Side-chain replacements in an antibody Fv modelled against DinB

The starting design was an antibody Fv set against a mostly helical face of the damage-inducible protein DinB from Sphingobacteriaceae. All structures and binding effects described here were computed, and none was measured.

Target: MKAFFKEALVYNHDTNQQFARLLTENQGLERAHELFGHILSAHHIWNARLQAVTPQFAVWQNVSAGDYAVVDKENYGASISILDNVDLEAIIAYKTTKGDAFKNRVRDVLFHVINHSTYHRAQIASEFKRAGLGVPASDWIMYKRNLKG

Starting design: VH: EVQLQESGPSLVKPSQTLSLTCSVTGDSTKFALLSWIRKFPGNKLEYMGYIALDGRKVYHPSLKSRISITRDTSKNQYYLQLNSVTTEDTATYYCARYPFDYWGQGTSVTVSS VL: DIVLTQSPATLSVTPGDSVSLSCRASQSVLHFLHWYQQKSHESPRLLIKYGKIRTSGIPSRFSGSGSGTDFTLSINSVETEDFGMYFCQQDFDLTDTFGGGTKLEIK

Backbone model:
């Protein structure tokens, strides 16, 4: 199971780097930038919850397009480190920003990061389409097909 | 414009600790993955490690037992410590910022009796 | 560790020649492969990122190709300012690695 999550995290990282470049080239797509900032911030928050740590850096106050690639790289590195060191069946407890308490398995949180990112990237692709811009297909099976090239 | 500058001793005796500082100046982003890289005599480059924005450290496995990378964000400085040096650690030491479009000038360090 | 093997180790050419430098990875790095130039007494300079994307300010005579395990840096019509060391680097893994370098020198 860890090998599959590693492959999925690689997919998420590679695809986010592609979107970071596309968004940097298209600064006027305000909603797309909001969605991508949310992808990056949510991933960081989930990594912090999985590690039981508080973010030490003000990076989460605002993510500008110039920082997308670096923040994604950091998120990816943290997730790989977590994956190497945790029991996927372990339960973590956390509180939302509203103070509500929840518990989830580590594996469900890792899957949520990938699923949540894919969900919002689809919304970003819709923003590109509305603006008359092309965006490559980036869902899992299309990604796996392109790896063979 | 971002500028990186390495500083520290040019000569260190075997078995001592090498300590270097990277000072970052200019129009920098809040987000940096600052790495240490060294170039040996013979023009080989070795990636040594980095400190992430969240303070997480990633070290080359061959150095993991002797390397420490730290930072002081209030001074915008990053530090390299390499313990128990040998003559094999003689190199030019660089700091660089991911995606490695910004490099310091390098500082030459000789490990010799 | 992902090992990057560069070939040839040394390439002696006359200005105006076109050349190709090879970088081979011990396992796939997808497109996370970057090329640097380092001249004597200078810091490395990023030329090509992600296998094929030229960095701003890099002359069009430099180009990159390949993905996965086999990558090529091409210099079309070498100029005297191009002599020096060329390195590939991967950041697919958390621990980056560099290739052993190719020295481009005047014949």
């Amino acid at each position: 199971m860890k090998a599959f999550f590693k492959e999925a995290l690689v997919y998420n990282h590679d695809t986010n780097q592609q979107f970071a470049r596309l968004l940097t080239e298209n600064q006027g797509l305000e909603r797309a930038h909001e969605l991508f900032g949310h992808i990056l911030s949510a991933h960081h928050i989930w990594n912090a919850r999985l590690q039981a740590v508080t973010p030490q850096f003000a990076v989460w106050q605002n993510v500008s397009a110039g920082d997308y690639a670096v923040v994604d790289k950091e998120n990816y590195g943290a997730s790989i480190s977590i994956l190497d060191n945790v029991d996927l069946e372990a339960i973590i407890a956390y509180k939302t920003t509203k103070g509500d308490a929840f518990k989830n398995r580590v594996r469900d949180v890792l899957f949520h990061v990938i699923n949540h990112s894919t969900y919002h990237r689809a919304q970003i692709a819709s923003e590109f389409k509305r603006a008359g811009l092309g965006v490559p297909a980036s869902d899992w099976i299309m990604y796996k097909r392109n790896l063979k090239g | 414009e971002v500028q990186l500058q390495e500083s520290g001793p040019s000569l260190v005796k075997p078995s001592q600790t090498l300590s270097l500082t990277c000072s970052v100046t200019g129009d920098s982003t809040k987000f940096a993955l600052l790495s240490w890289i060294r170039k040996f005599p013979g023009n080989k480059l070795e990636y040594m490690g980095y400190i992430a924005l969240d303070g997480r450290k990633v070290y080359h496995p061959s150095l993991k037992s002797r390397i420490s990378i730290t930072r002081d964000t209030s001074k915008n400085q990053y530090y390299l410590q390499l313990n128990s040096v040998t003559t094999e650690d003689t190199a030019t030491y660089y700091c660089a910022r991911y995606p490695f479009d910004y490099w310091g000038q390098g500082t030459s360090v000789t490990v010799s009796s | 560790d992902i090992v990057l093997t560069q070939s040839p180790a040394t390439l002696s050419v006359t200005p105006g020649d076109s050349v190709s430098l090879s970088c081979r990875a011990s396992q796939s790095v997808l497109h996370f492969l970057h090329w640097y130039q380092q001249k004597s007494h200078e810091s490395p300079r990023l030329l090509i990122k992600y296998g094929k994307i030229r960095t701003s300010g890099i002359p069009s005579r430099f180009s990159g190709s390949g993905s996965g395990t086999d990558f090529t840096l091409s210099i079309n019509s070498v100029e005297t300012e191009d002599f020096g060391m060329y390195f590939c680097q991967q950041d697919f893994d958390l621990t980056d690695t560099f290739g052993g370098g190719t020295k481009l020198e005047i014949k």

Binder residues carry H: or L: for the heavy or light chain, numbered sequentially along each rather than by an antibody scheme. Residues without a prefix belong to the target.

The heavy-chain loops lay along the helical stretch from Asp67 to Ala78, with H:Phe31 also reaching Phe57 in a target loop. The light chain covered the stretch from Val10 to Arg21, hydrogen-bonding to Asp14 and Gln17, and also touched Gly77, Ile80 and Leu147. Each trial was built on and compared with the reference, meaning the best design up to that point.

1. The first replacement, H:D54N, removed a carboxylate that sat near the like charge of Glu74. Predicted binding was essentially unchanged, and the starting design remained the reference. The asparagine packed against Gln56, but H:Leu53 lost its contacts with Glu74, and H:Arg56 its hydrogen bond to that residue's backbone. Any relief of repulsion may have been offset by these losses.

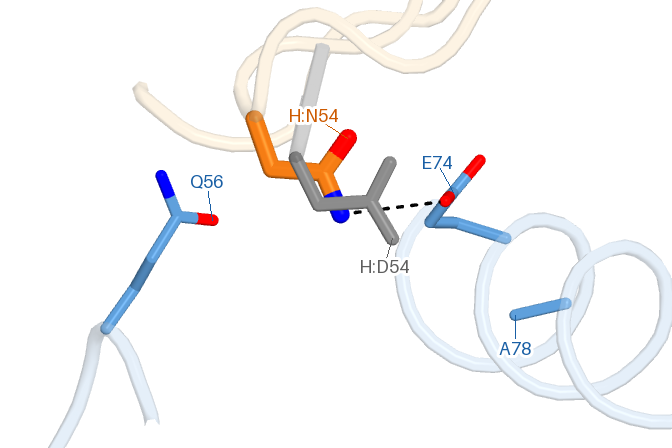
H:D54N near Gln56 and Glu74, with the old side chain in gray, the new one in orange and target residues in blue. Here and below, any dashes link polar atoms that lie close in one sampled model; the description keeps to bonds found in a majority of the models.

2. In CDR-H3, H:Y98L replaced a ring that rested on Val70 and Lys73. The variant was a far poorer predicted binder and was dropped. It could not be placed reliably on the target, so its contacts are unknown. Leucine perhaps offered too little flat surface to cover the valine and the lysine's aliphatic stem.

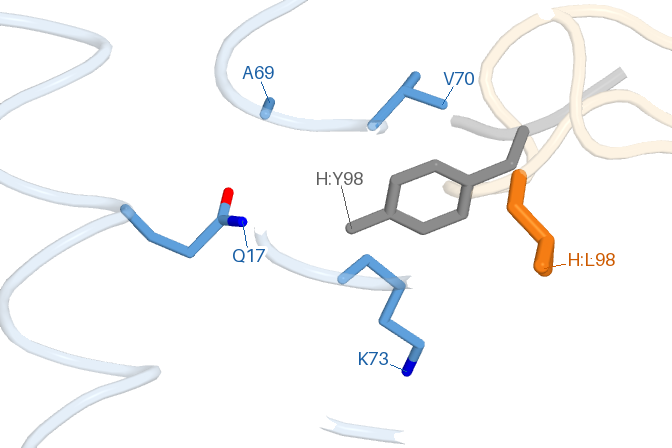
H:Y98L beside Ala69, Val70 and Lys73.

3. H:Phe31 in CDR-H1 lay against Phe57, Asp67 and Val71, and H:F31K put a flexible cation there. This was predicted to destabilize the complex severely and was not kept. No dependable binding mode emerged. Although Asp67 offered a potential partner, a charge was probably unwelcome between the two hydrophobic target residues.

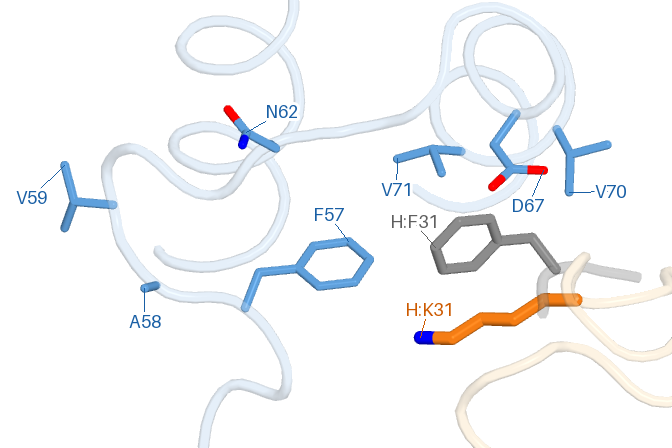
H:F31K among Phe57, Asp67 and Val71.

4. H:L53S shortened a CDR-H2 residue that packed on Glu74 and hydrogen-bonded to it through the backbone. The result was a large predicted loss, and the leucine stayed. The variant's placement was uncertain, but serine could in principle have kept a backbone bond, which points to the missing nonpolar bulk as the cause.

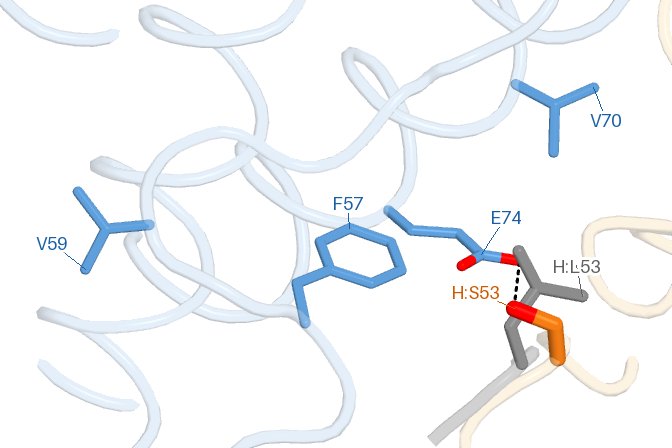
H:L53S with Phe57, Val70 and Glu74.

5. H:D54T exchanged the aspartate near Glu74 for a small, branched alcohol. Predicted binding was greatly improved, and this became the reference. Threonine hydrogen-bonded to Glu74 and packed on both it and Gln56, while H:Leu53 reached Val71. The hydrogen bonds involving the backbone at H:Leu53 and Glu74 went, as did that from H:Thr29 to Asp67. Since asparagine had also removed the charge, the gain probably came from threonine's fit and its direct bond to the glutamate.

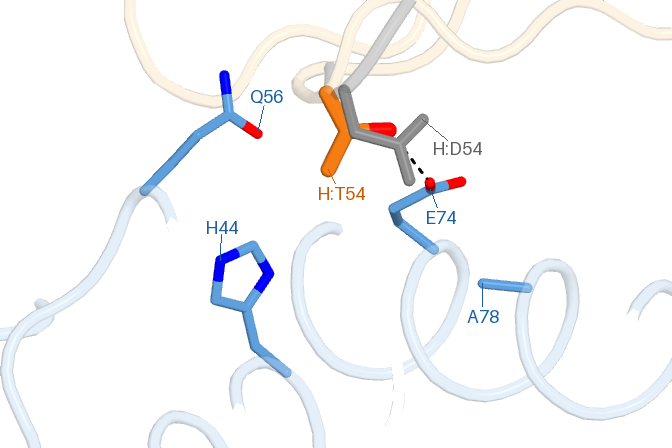
H:D54T near His44, Gln56 and Glu74.

6. H:Arg56 now formed a salt bridge with Glu74 and lay across Gly77 and Ala78. H:R56Y, which substituted a neutral aromatic, was predicted to impair binding badly and was discarded. The model settled on no trustworthy arrangement. A tyrosine might cover those small residues, but it could not supply the countercharge.

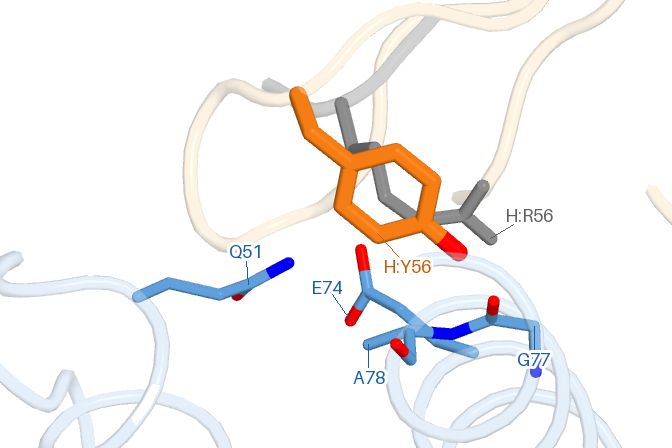
H:R56Y beside Glu74, Gly77 and Ala78.

7. H:R56N tried a short amide in place of the same salt-bridging arginine. Predicted binding was sharply reduced, so the arginine stayed. Asparagine hydrogen-bonded to Glu74 but no longer covered Gly77 and Ala78, and H:Leu53 lost its packing on Phe57, Val71 and Glu74. A new salt bridge from L:Asp96 to Lys73 did not compensate. The position seemed to need both charge and reach.

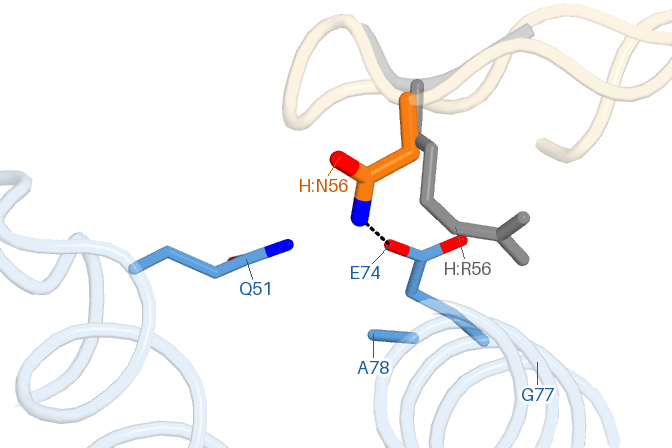
H:R56N beside Glu74, Gly77 and Ala78.

8. H:F31L, H:Y98W and L:D96E were made together. The phenylalanine had touched Phe57, Asp67 and Val71, the tyrosine had covered Ala69, Val70 and Lys73, and the aspartate had only grazed Lys73. The combination was a better predicted binder and became the reference. Tryptophan kept the tyrosine's partners, glutamate formed a salt bridge with Lys73, and leucine packed only on Asp67. H:Leu33 lost Val70, and H:Leu53 lost Phe57. The longer acid and broader ring were both plausible contributors, but neither was tested alone.

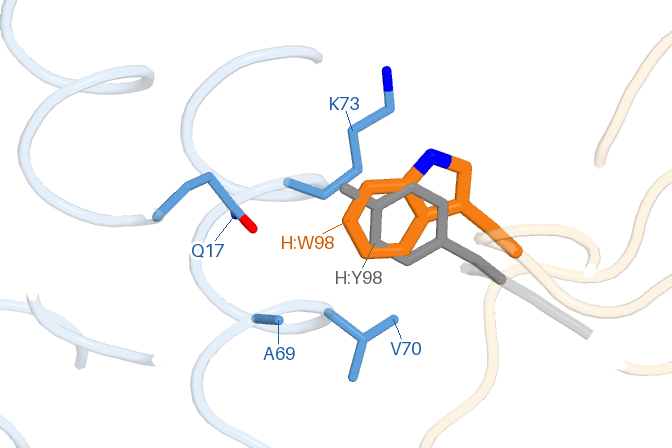
H:Y98W with Ala69, Val70 and Lys73.

9. Next came H:T54V, L:L30R and L:F92M. H:Thr54 had bonded to Glu74 and packed on Gln56, L:Leu30 had brushed Val10 and Tyr143, and L:Phe92 had rested on Val10. Together they gave a large predicted loss and were rejected. Arginine packed on Val10, Tyr143 and Leu147 and hydrogen-bonded to Tyr143, but valine made only glancing contacts, and methionine left Val10 and scarcely reached Tyr76. Valine has threonine's shape without its hydroxyl, making the lost Glu74 bond a likely, though unproven, part of the cost.

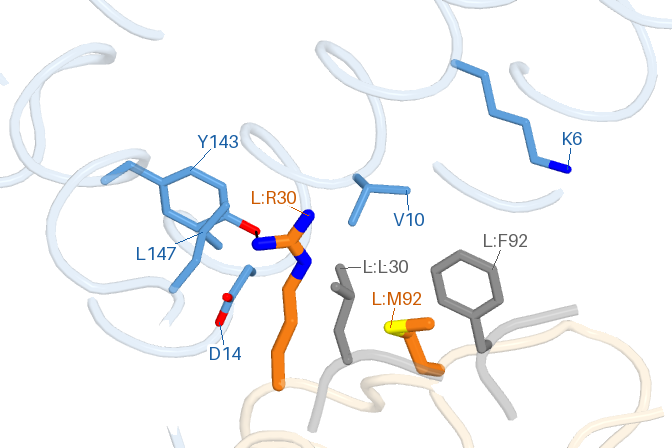
L:L30R and L:F92M near Val10, Tyr143 and Leu147.

10. L:Y50F removed the hydroxyl from a CDR-L2 ring that, in this reference, only skimmed Gln17 and Arg21. Predicted binding stayed about level, and the tyrosine was retained. Phenylalanine packed on Arg21, and the hydroxyl apparently contributed little in this setting.

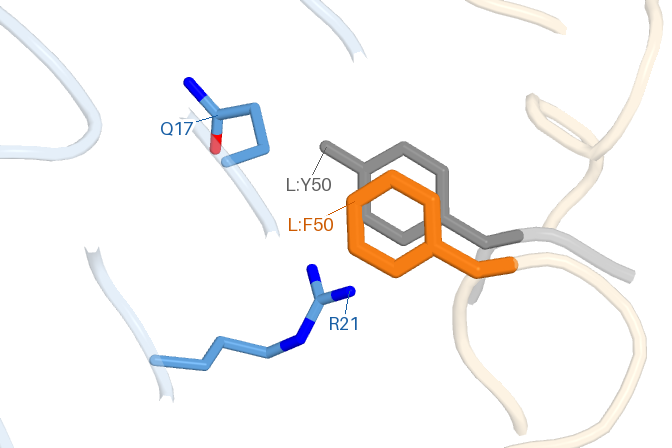
L:Y50F beside Gln17 and Arg21.

11. H:L53F enlarged the side chain lying on Val70, Val71 and Glu74. It was predicted to stabilize the complex and was adopted as the reference. The ring packed on Phe57, Val71 and Glu74, and the residue's backbone hydrogen-bonded to Gln56. H:Thr29 regained its bond to Asp67, and H:Leu33 its contact with Val70. The larger aromatic probably spanned the gap between target loop and helix more fully.

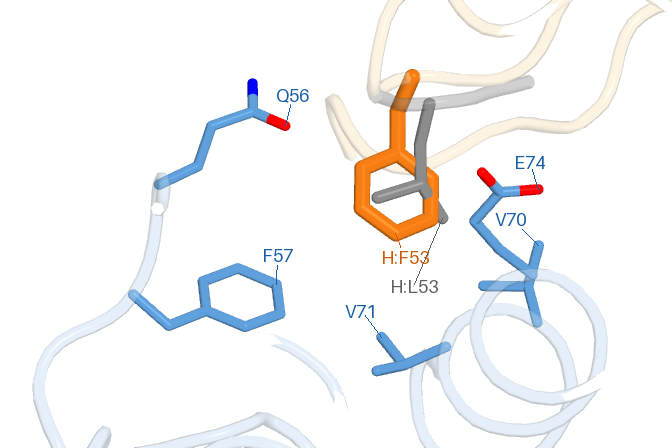
H:L53F among Gln56, Phe57, Val71 and Glu74.

12. L:K49A trimmed a framework lysine that had no persistent contact with the target. There was no appreciable predicted gain or loss, and the reference stood. Alanine made no lasting contact either, consistent with a position contributing little to the interface.

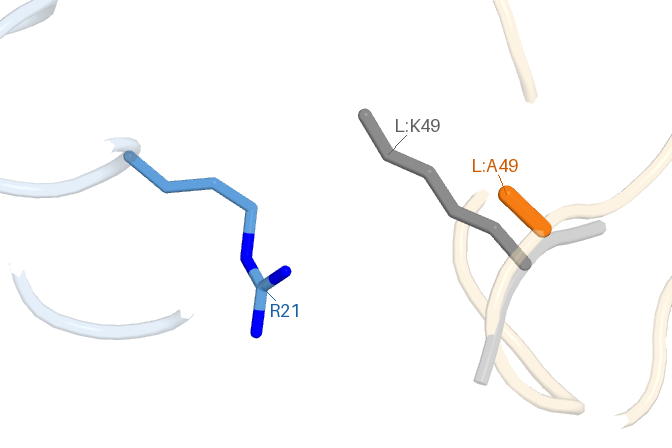
L:K49A with Arg21.

13. H:T29V, H:L31S and H:R56N altered, respectively, a hydrogen bond to Asp67, packing on Phe57 and Asp67, and the arginine's contacts with Glu74, Gly77 and Ala78. The variant was a poorer predicted binder and was set aside. Valine hardly met Asp67, serine packed only on Asp67, and asparagine reduced the Glu74 salt bridge to a hydrogen bond. H:Phe53 lost its bond to Gln56, though it gained Val70. Trial 7 made the arginine's removal a suspect, but the other replacements may have shared the cost.

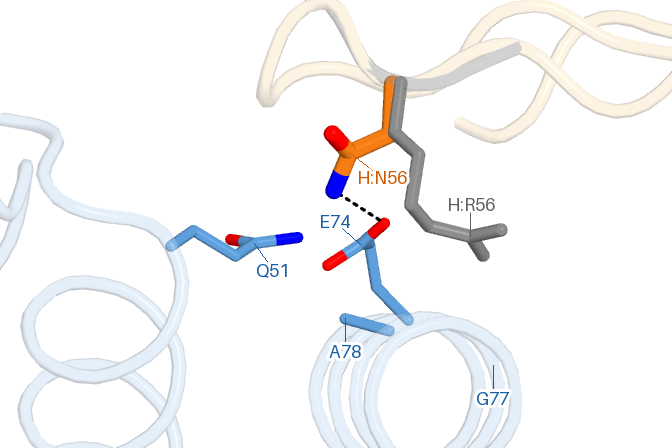
H:R56N with Glu74, Gly77 and Ala78.

14. H:F53A cut back the residue that packed on Phe57, Val71 and Glu74 and bonded to Gln56 through its backbone. Predicted binding was greatly reduced, and the phenylalanine stayed. The Fv shifted, leaving alanine in faint contact with Asp67. CDR-H1 lost its hold on Asp67 and Lys73, while the light chain made new contacts with His13, Asp14 and Gln17. As with serine earlier, a small side chain seemed unable to seat the heavy chain.

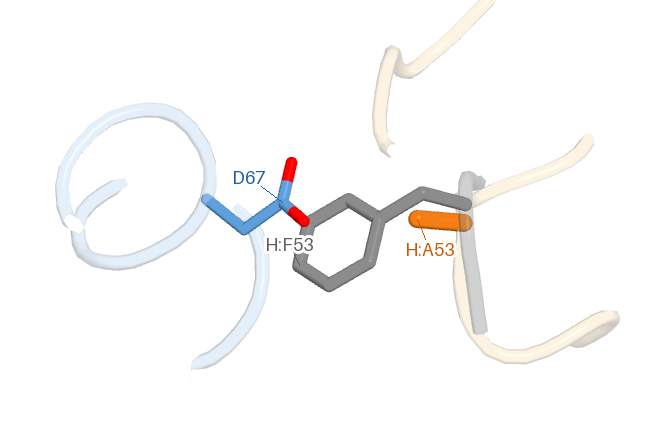
H:F53A near Asp67, with the two models superposed.

15. H:T54G, L:Y50I and L:L94I were combined. The threonine had bonded to Glu74, the tyrosine now bonded to Gln17 and packed on Arg21, and the leucine lay on Gly77 and Ile80. The set was predicted to impair binding severely and was not carried forward. The Fv moved, none of the new residues held a steady contact, and hydrogen bonds to Asp67, Gln56 and Asp14 disappeared. Weakening separate footholds at once probably unseated it, though their shares could not be separated.

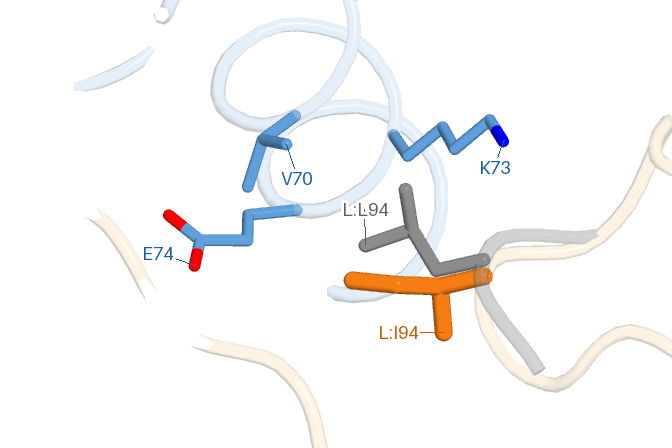
L:L94I with Val70, Lys73 and Glu74, the two models superposed.

16. H:F53R, H:T54S and L:L94K replaced the ring on Phe57, Val71 and Glu74, the threonine bonded to Glu74, and the leucine on Gly77 and Ile80. This was a far poorer predicted binder, and the reference was unchanged. No credible complex was obtained. Placing charges against two largely nonpolar patches was a plausible cause, but no single replacement could be blamed.

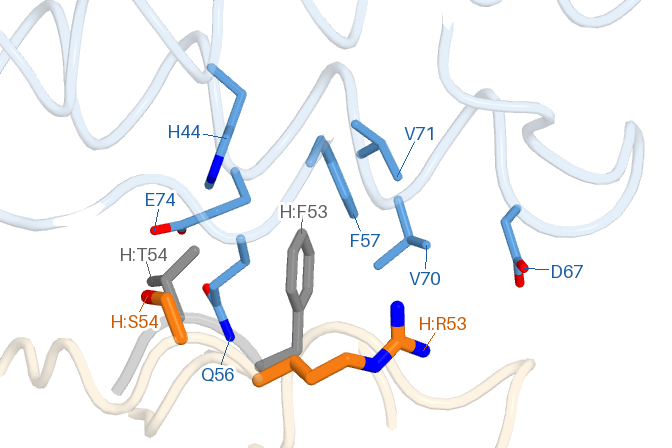
H:F53R and H:T54S near Gln56, Phe57, Val71 and Glu74, superposed on the reference.

The best design overall came from trial 11 and carried H:F31L, H:L53F, H:D54T, H:Y98W and L:D96E. It was a far better predicted binder than the starting design, with a confidently modelled interface.

Final design: VH: EVQLQESGPSLVKPSQTLSLTCSVTGDSTKLALLSWIRKFPGNKLEYMGYIAFTGRKVYHPSLKSRISITRDTSKNQYYLQLNSVTTEDTATYYCARWPFDYWGQGTSVTVSS VL: DIVLTQSPATLSVTPGDSVSLSCRASQSVLHFLHWYQQKSHESPRLLIKYGKIRTSGIPSRFSGSGSGTDFTLSINSVETEDFGMYFCQQDFDLTETFGGGTKLEIK

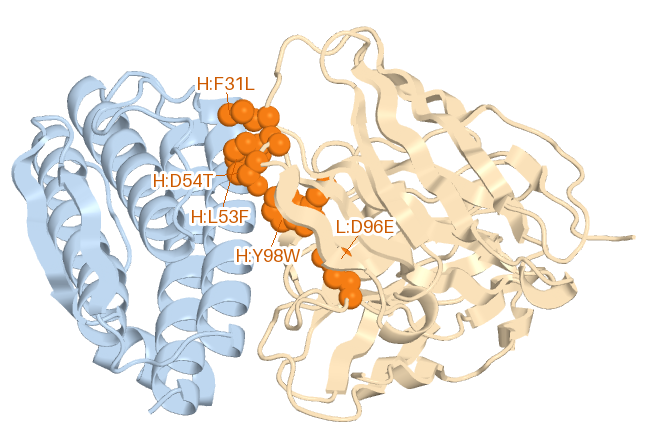
The final complex, with the target in pale blue, the binder in pale orange and the side chains differing from the start as orange spheres.

Against this target, the predictions favored a close fit around Val70 to Glu74 and the neighboring Phe57. Position H:53 needed nonpolar bulk, with phenylalanine the best tried. Glu74 was best met by threonine at H:54 and arginine at H:56, pairing a hydrogen bond with a salt bridge. Position H:98 favored a large aromatic over Ala69, Val70 and Lys73, whose charge was met in the final model by L:Asp91 and L:Glu96. The better designs also kept a hydrophobic residue at H:31, along with L:Phe92 on Val10 and L:Leu94 on Ile80, although these last two were never varied alone. The hydroxyl of L:Tyr50 and the side chain of L:Lys49 mattered little.

The predictions argued against small residues at H:53, an acid at H:54, neutral substitutes for H:Arg56, leucine at H:98 and lysine at H:31.